Our target was a nucleotidyltransferase domain-containing protein: MPENSSIFENSLRQLKETVIETFSDEDVYVILFGSRARGDFSHTSDIDVGILPRRPYNRKKLTLLREKIDDLNIPYSVDVVDISNVSDAFREKVMEEGIVWKNWR

We started from this nanobody: QVQLQESGGGLVQPGGSLRLSCAASGFTIRYNTMSWVRQAPGEGREWVSDISTLDGETFYADSVKGRFTIARDNVKNTLYLLMDSLKSDDTAVYYCARSLYAGLDNLDYIDHWGQGTQVTVSS

This is the structural model for those sequences.
Amino acid sequence: MPENSSIFENSLRQLKETVIETFSDEDVYVILFGSRARGDFSHTSDIDVGILPRRPYNRKKLTLLREKIDDLNIPYSVDVVDISNVSDAFREKVMEEGIVWKNWR
Amino acid sequence: QVQLQESGGGLVQPGGSLRLSCAASGFTIRYNTMSWVRQAPGEGREWVSDISTLDGETFYADSVKGRFTIARDNVKNTLYLLMDSLKSDDTAVYYCARSLYAGLDNLDYIDHWGQGTQVTVSS
Repeated sequence: MPENSSIFENSLRQLKETVIETFSDEDVYVILFGSRARGDFSHTSDIDVGILPRRPYNRKKLTLLREKIDDLNIPYSVDVVDISNVSDAFREKVMEEGIVWKNWR
Repeated sequence: QVQLQESGGGLVQPGGSLRLSCAASGFTIRYNTMSWVRQAPGEGREWVSDISTLDGETFYADSVKGRFTIARDNVKNTLYLLMDSLKSDDTAVYYCARSLYAGLDNLDYIDHWGQGTQVTVSS
């Protein structure tokens, strides 16, 4: 199992770097959430990433990010969600369970 | 359902202090940006202060900076505005509000308003 853990850790690092780079000049939080943040994931679990803007941002960056993630060819499904556009209950769950990857700055 | 109820307003002399409270229900204040907004007689609404979701970074209008303090109690789900060194210009109805964004002087981003509490600064 060490190789699988190494693959996940490398994939997560690549993903994190890509998301932070894409939003480096935007005033947003980036939050890992879902089973990967909770610790109750399986090998097939998605990697769930939330974007929470403090200020309006260039929404084309979300589309660009999804394209960049596809190009990474990591062996995990990634879901990127703008959590300002979701229900109060879902957003609060993301924020309660999530691991912050990027602050406002 | 989302509800915001302000309290603690009243009559105070110039130089005095007052603490406003806002009890929130139907959502968790820690996970939301919260704002105070005021409306003086005959004027439009003026943004006063924000406290941002999660990390609780605070922002203030220049007119109140150094005199007012926004704070929250996540256990009581209550927002506060501590007002010191009050001036007659601070006379207004004060509203608790929930905002989509923090650190912006733009009331269009507020999605819920309280009913307001009157603060009167008079000798």

The site had a helical side, carrying the target's Asp88, Arg91, Glu92, Met95 and Glu96, which met the nanobody's first binding loop, CDR1, and Arg98 of CDR3. CDR2 lay against target Tyr29, Trp104 and Arg105, while much of CDR3 followed the target from Pro53 to Pro56. Numbering is sequential along each chain, with no antibody scheme. Every structure and outcome here came from prediction, and none was measured.

## Step 1: N32Q

N32Q left the prediction essentially level, so the starting design remained the incumbent, our best so far. Binder Asn32 had hydrogen-bonded to target Glu92. The longer glutamine gave that up and only grazed the target's Asp88 and Arg91, which suggested that the original bond contributed little.

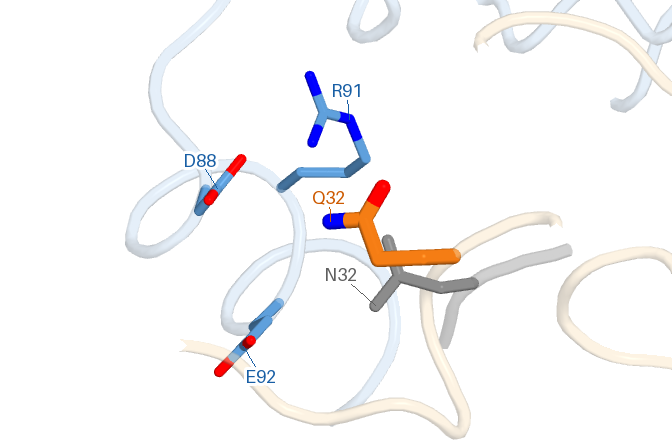
N32Q beside target Asp88, Arg91 and Glu92, with the old side chain in gray, the new in orange and target residues in blue. In every panel, a dashed line is a polar contact in that particular model; the discussion ignores those that don't recur across predictions.

## Step 2: T28N

T28N, also in CDR1, made no appreciable difference and was dropped. Asparagine preserved threonine's hydrogen bonding to target Glu92 and added some packing, while contacts elsewhere came and went. Either small polar residue seemed to serve.

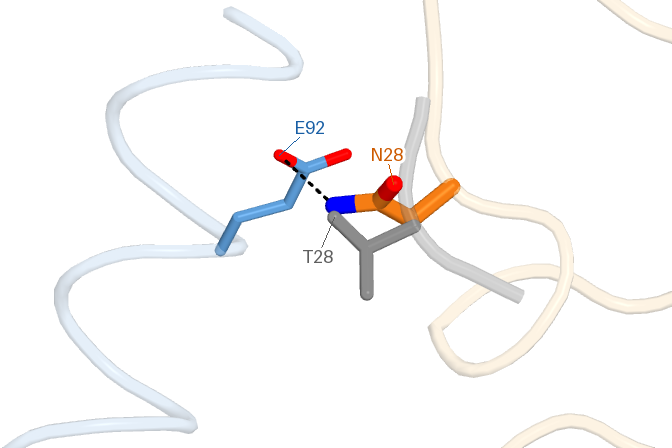
T28N next to target Glu92.

## Step 3: N32Y

N32Y came out ahead in the prediction and became the incumbent. Where asparagine had reached only target Glu92, tyrosine hydrogen-bonded to Asp88 as well and lay against both acids and Arg91. Binder Tyr31 gained a backbone hydrogen bond to target Arg91, and binder Arg98 no longer sat close to that like charge. A ring tipped with a hydroxyl probably suited this helix because it could cover the stems of charged side chains while bonding to their ends.

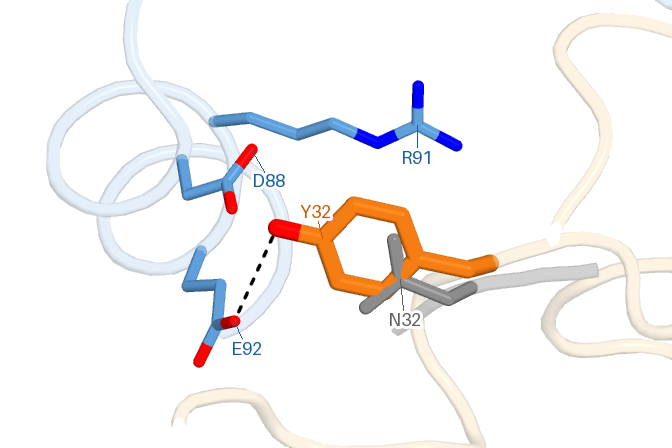
N32Y with target Asp88, Arg91 and Glu92.

## Step 4: R98K

R98K, in CDR3, was predicted to destabilize the complex. Lysine still formed the salt bridge to target Asp88, so the contacts did not explain the loss. Arginine's broader charged group may have offered better geometry.

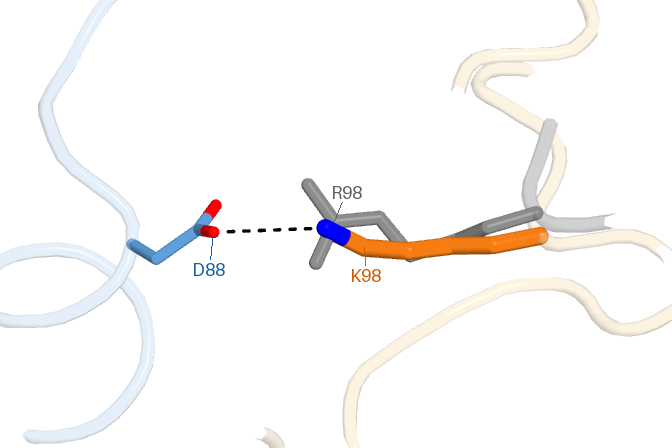
R98K facing target Asp88.

## Step 5: E57D+G103N

Together, E57D+G103N came out behind the incumbent. In CDR2, the shorter acid switched its salt bridge from target Arg54 to Arg105 and touched Trp104. In CDR3, asparagine lost glycine's faint contact with target Arg55, and binder Leu104 lost its packing there too. Neither substitution could be blamed alone.

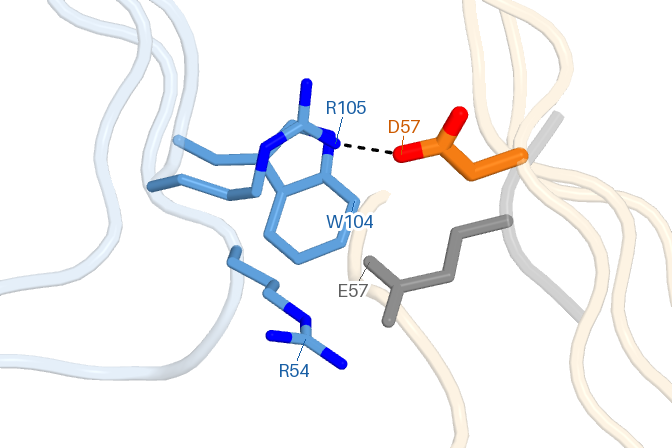
E57D among target Arg54, Trp104 and Arg105.

## Step 6: Y31F+Y32N

With Y31F+Y32N, the design fell behind in the prediction. Binder Phe31 still covered target Glu92, Met95 and Glu96, but the backbone bond to Arg91 disappeared. Binder Asn32 offered only a hydrogen bond to target Arg91 in place of tyrosine's broad contact, and binder Arg98 again sat near that positive charge.

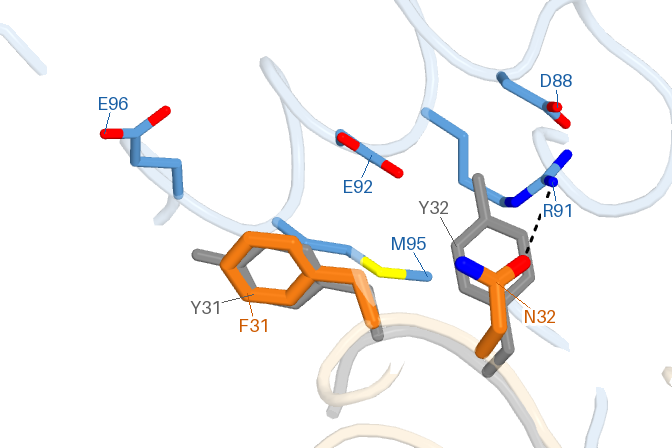
Y31F+Y32N along target Asp88, Arg91, Glu92, Met95 and Glu96.

## Step 7: Y32V

The prediction placed Y32V behind the incumbent. Valine scarcely reached target Arg91 and lost the hydrogen bonds to Asp88 and Glu92. Hydrophobic character alone was apparently no substitute for tyrosine's reach and hydroxyl.

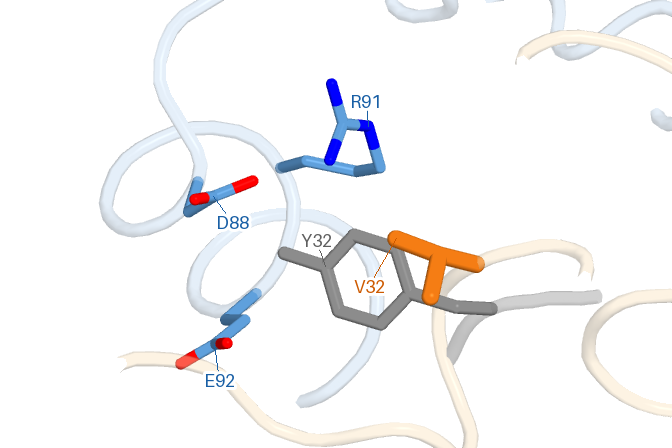
Y32V beside target Asp88, Arg91 and Glu92.

## Step 8: S52A+T53P

S52A+T53P, in CDR2, was predicted to stabilize the complex, and both substitutions were carried forward with N32Y. Alanine rested on target Trp104 as serine had. Proline kept threonine's contact with Trp104 but traded packing on target Tyr29 and Met95 for a backbone hydrogen bond to Tyr29. Binder Ala102 also gained contact with target Trp104. Proline may have held the loop in a useful shape, though its effect was never separated from alanine's.

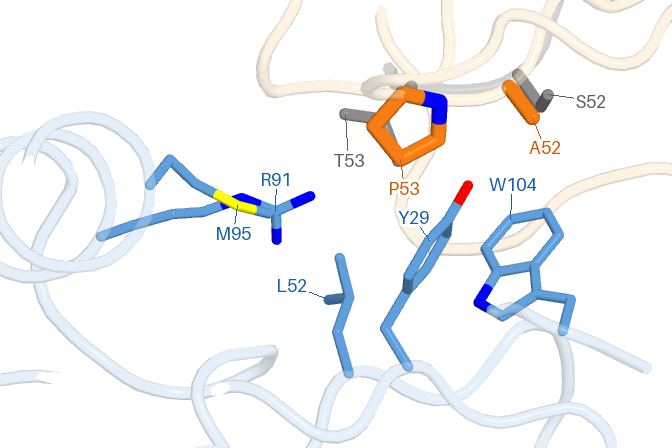
S52A+T53P with target Tyr29, Leu52, Arg91, Met95 and Trp104.

## Step 9: P53W+R98K

P53W+R98K came out far behind the new incumbent. Tryptophan spread over target Tyr29, Leu52, Met95 and Trp104 but lost the backbone bond to Tyr29, while lysine kept the bridge to Asp88. Since R98K had already been unfavorable alone, tryptophan's share was uncertain, but its extra packing did not rescue the pair.

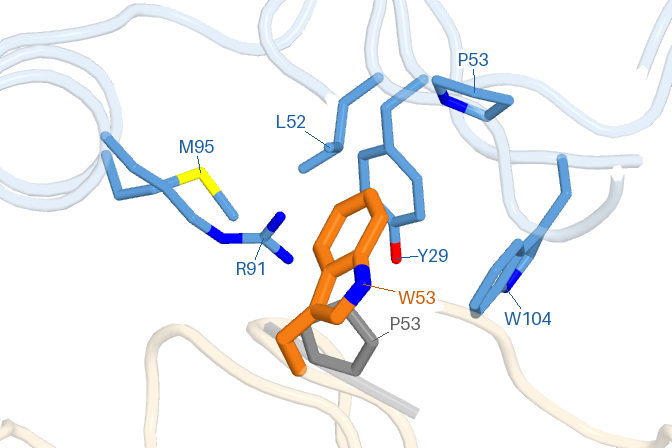
P53W in the binder, amid the target's Tyr29, Leu52, Pro53, Arg91, Met95 and Trp104.

## Step 10: F59Q+A102Q

F59Q+A102Q finished about even with the incumbent, which stayed. Binder Gln59 lost most of the ring's contact with target Arg54, while binder Gln102 hydrogen-bonded to that arginine and kept the bond between their backbones. Main-chain bonds can survive a change of side chain, which may explain the tolerance, although opposing effects could also have cancelled.

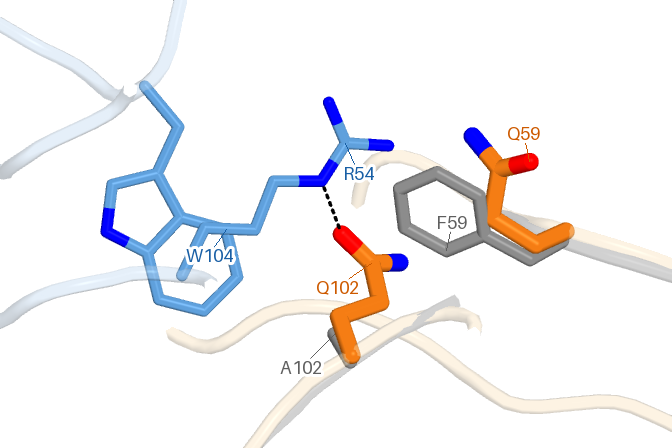
F59Q+A102Q near target Arg54 and Trp104.

## Step 11: T33V

T33V, in CDR1, moved ahead in the prediction and joined the incumbent. Threonine had only brushed target Trp104, and valine only brushed Trp104 and Arg91, so direct contact explained little. Elsewhere, binder Asp55 gained a salt bridge to target Arg105, and binder Phe59 settled against target Trp104. Replacing a hydroxyl with a methyl may have helped seat the neighboring CDR2.

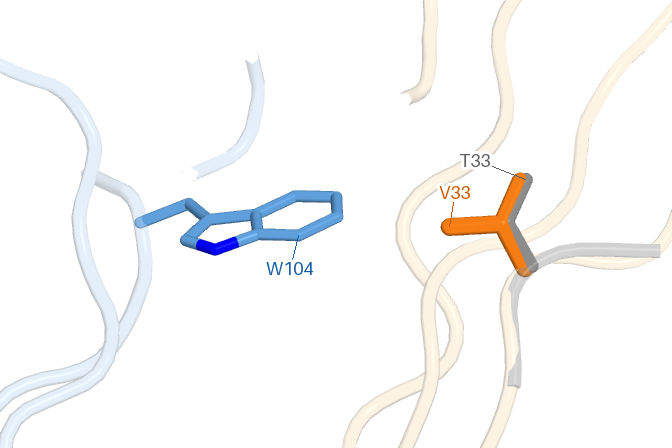
T33V near target Trp104.

## Step 12: Y31F

On its own, Y31F was about neutral and was not kept. Phenylalanine preserved the packing on target Glu92, Met95 and Glu96 and the backbone bond to Arg91. The hydroxyl therefore looked dispensable, pointing to Y32N as the likelier cause of the loss in step 6.

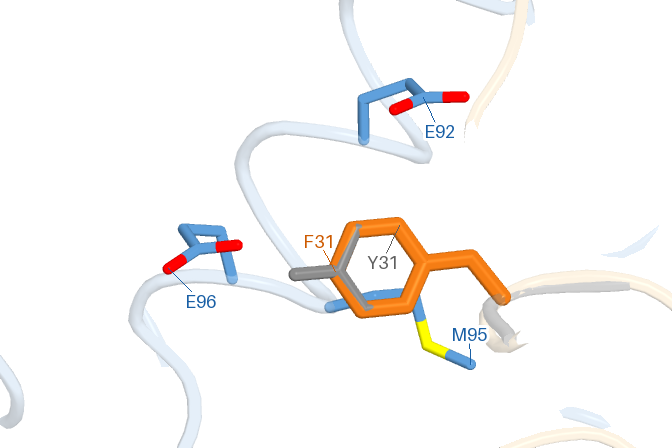
Y31F against target Glu92, Met95 and Glu96.

## Step 13: P53L+D55E

P53L+D55E was predicted to destabilize the complex severely. Leucine kept the backbone bond to target Tyr29 and added packing on Tyr29 and Leu52. Glutamate retained a hydrogen bond to Tyr29 but lost aspartate's backbone bond there, along with its links to target Asn103 and Arg105. The broken polar network was a plausible cause, as was losing proline's rigidity.

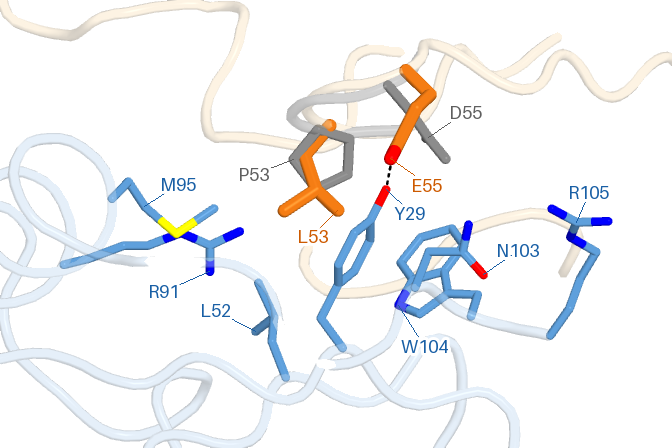
P53L+D55E with target Tyr29, Leu52, Arg91, Met95, Asn103, Trp104 and Arg105.

## Step 14: F27L

The prediction hardly moved with F27L, and the incumbent stood. Both side chains made only glancing contact with target Glu92, consistent with a CDR1 position at the edge of the interface.

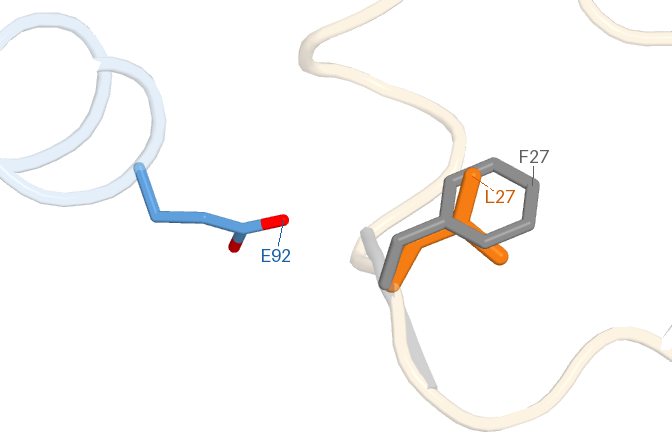
F27L near target Glu92.

## Step 15: E57D

E57D alone roughly tied with the incumbent and was set aside. Glutamate had leaned on target Arg105, which aspartate barely reached, so that contact seemed unimportant. This cast suspicion on G103N in step 5, although the surrounding design had changed since then.

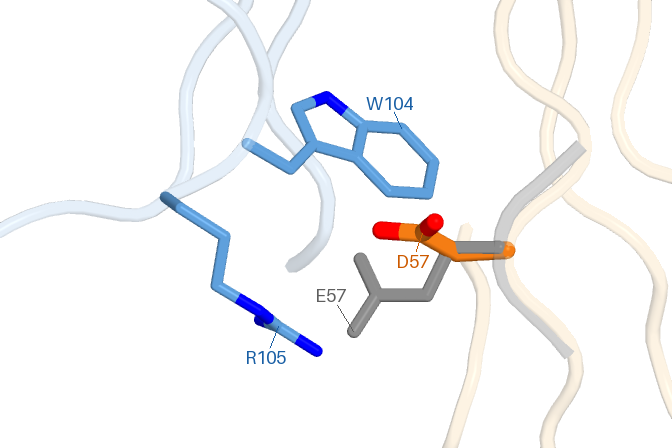
E57D beside target Trp104 and Arg105.

## Step 16: Y32N+V33T

Y32N+V33T, which restored two starting residues, came out far behind in the prediction. Tyrosine's coverage of the target helix shrank to a hydrogen bond with Arg91, and threonine made no lasting contact. In CDR2, binder Ala52 lost target Trp104 and binder Pro53 lost target Met95. The result agreed with the separate gains from N32Y and T33V.

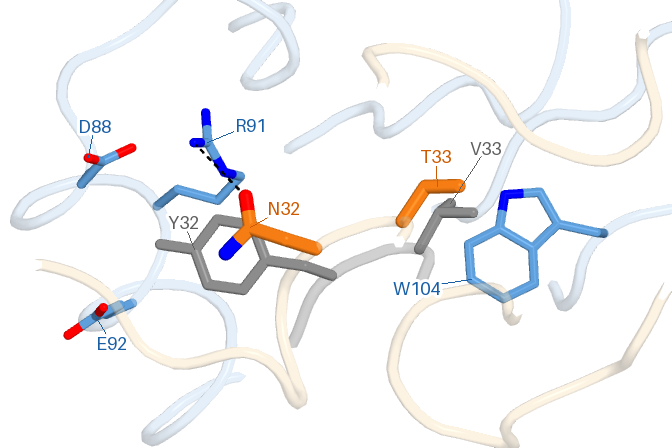
Y32N+V33T with target Asp88, Arg91, Glu92 and Trp104.

## Step 17: Y101R

Y101R, in CDR3, strongly destabilized the predicted complex. Tyrosine had lain along the target's Pro53, Arg54, Arg55 and Pro56, whereas arginine met Leu52 and Ser84 instead. Binder Thr28 and Tyr31 also lost their hydrogen bonds to the helix. A positive side chain probably fitted poorly beside the target's arginines, where a flat, neutral ring could pack.

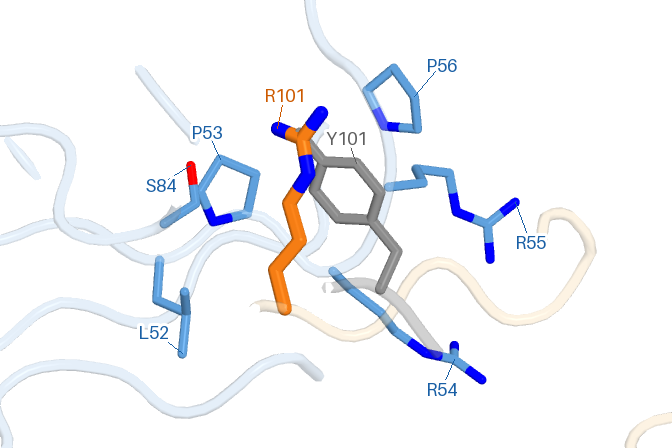
Y101R with target Leu52, Pro53, Arg54, Arg55, Pro56 and Ser84.

## What the predictions favored

The best design carried N32Y+T33V+S52A+T53P and came out far ahead of the start, with a confidently predicted interface: QVQLQESGGGLVQPGGSLRLSCAASGFTIRYYVMSWVRQAPGEGREWVSDIAPLDGETFYADSVKGRFTIARDNVKNTLYLLMDSLKSDDTAVYYCARSLYAGLDNLDYIDHWGQGTQVTVSS

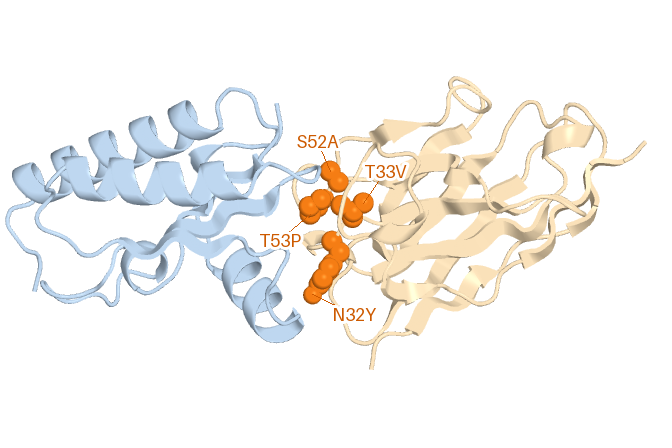
The final complex, with the target in pale blue, the binder in pale orange and side chains that differ from the start as orange spheres.

Against the target helix, the predictions favored tyrosine at binder position 32, beside either tyrosine or phenylalanine at 31, with valine over threonine at 33 and arginine over lysine at 98. Near target Tyr29 and Trp104, they favored binder Ala52 and Pro53 as a pair, with the short acid Asp55 linking target Tyr29, Asn103 and Arg105. Along the target's Pro53 to Pro56, they favored the ring of binder Tyr101, next to a backbone bond from position 102.

Binder positions 27, 28 and 57 tolerated modest substitutions, as did 59 and 102 together. The changes to avoid, by these predictions, were a small side chain at 32, lysine at 98, arginine at 101, and the pairs E57D+G103N, P53W+R98K and P53L+D55E, even where a bulkier residue touched more of the target.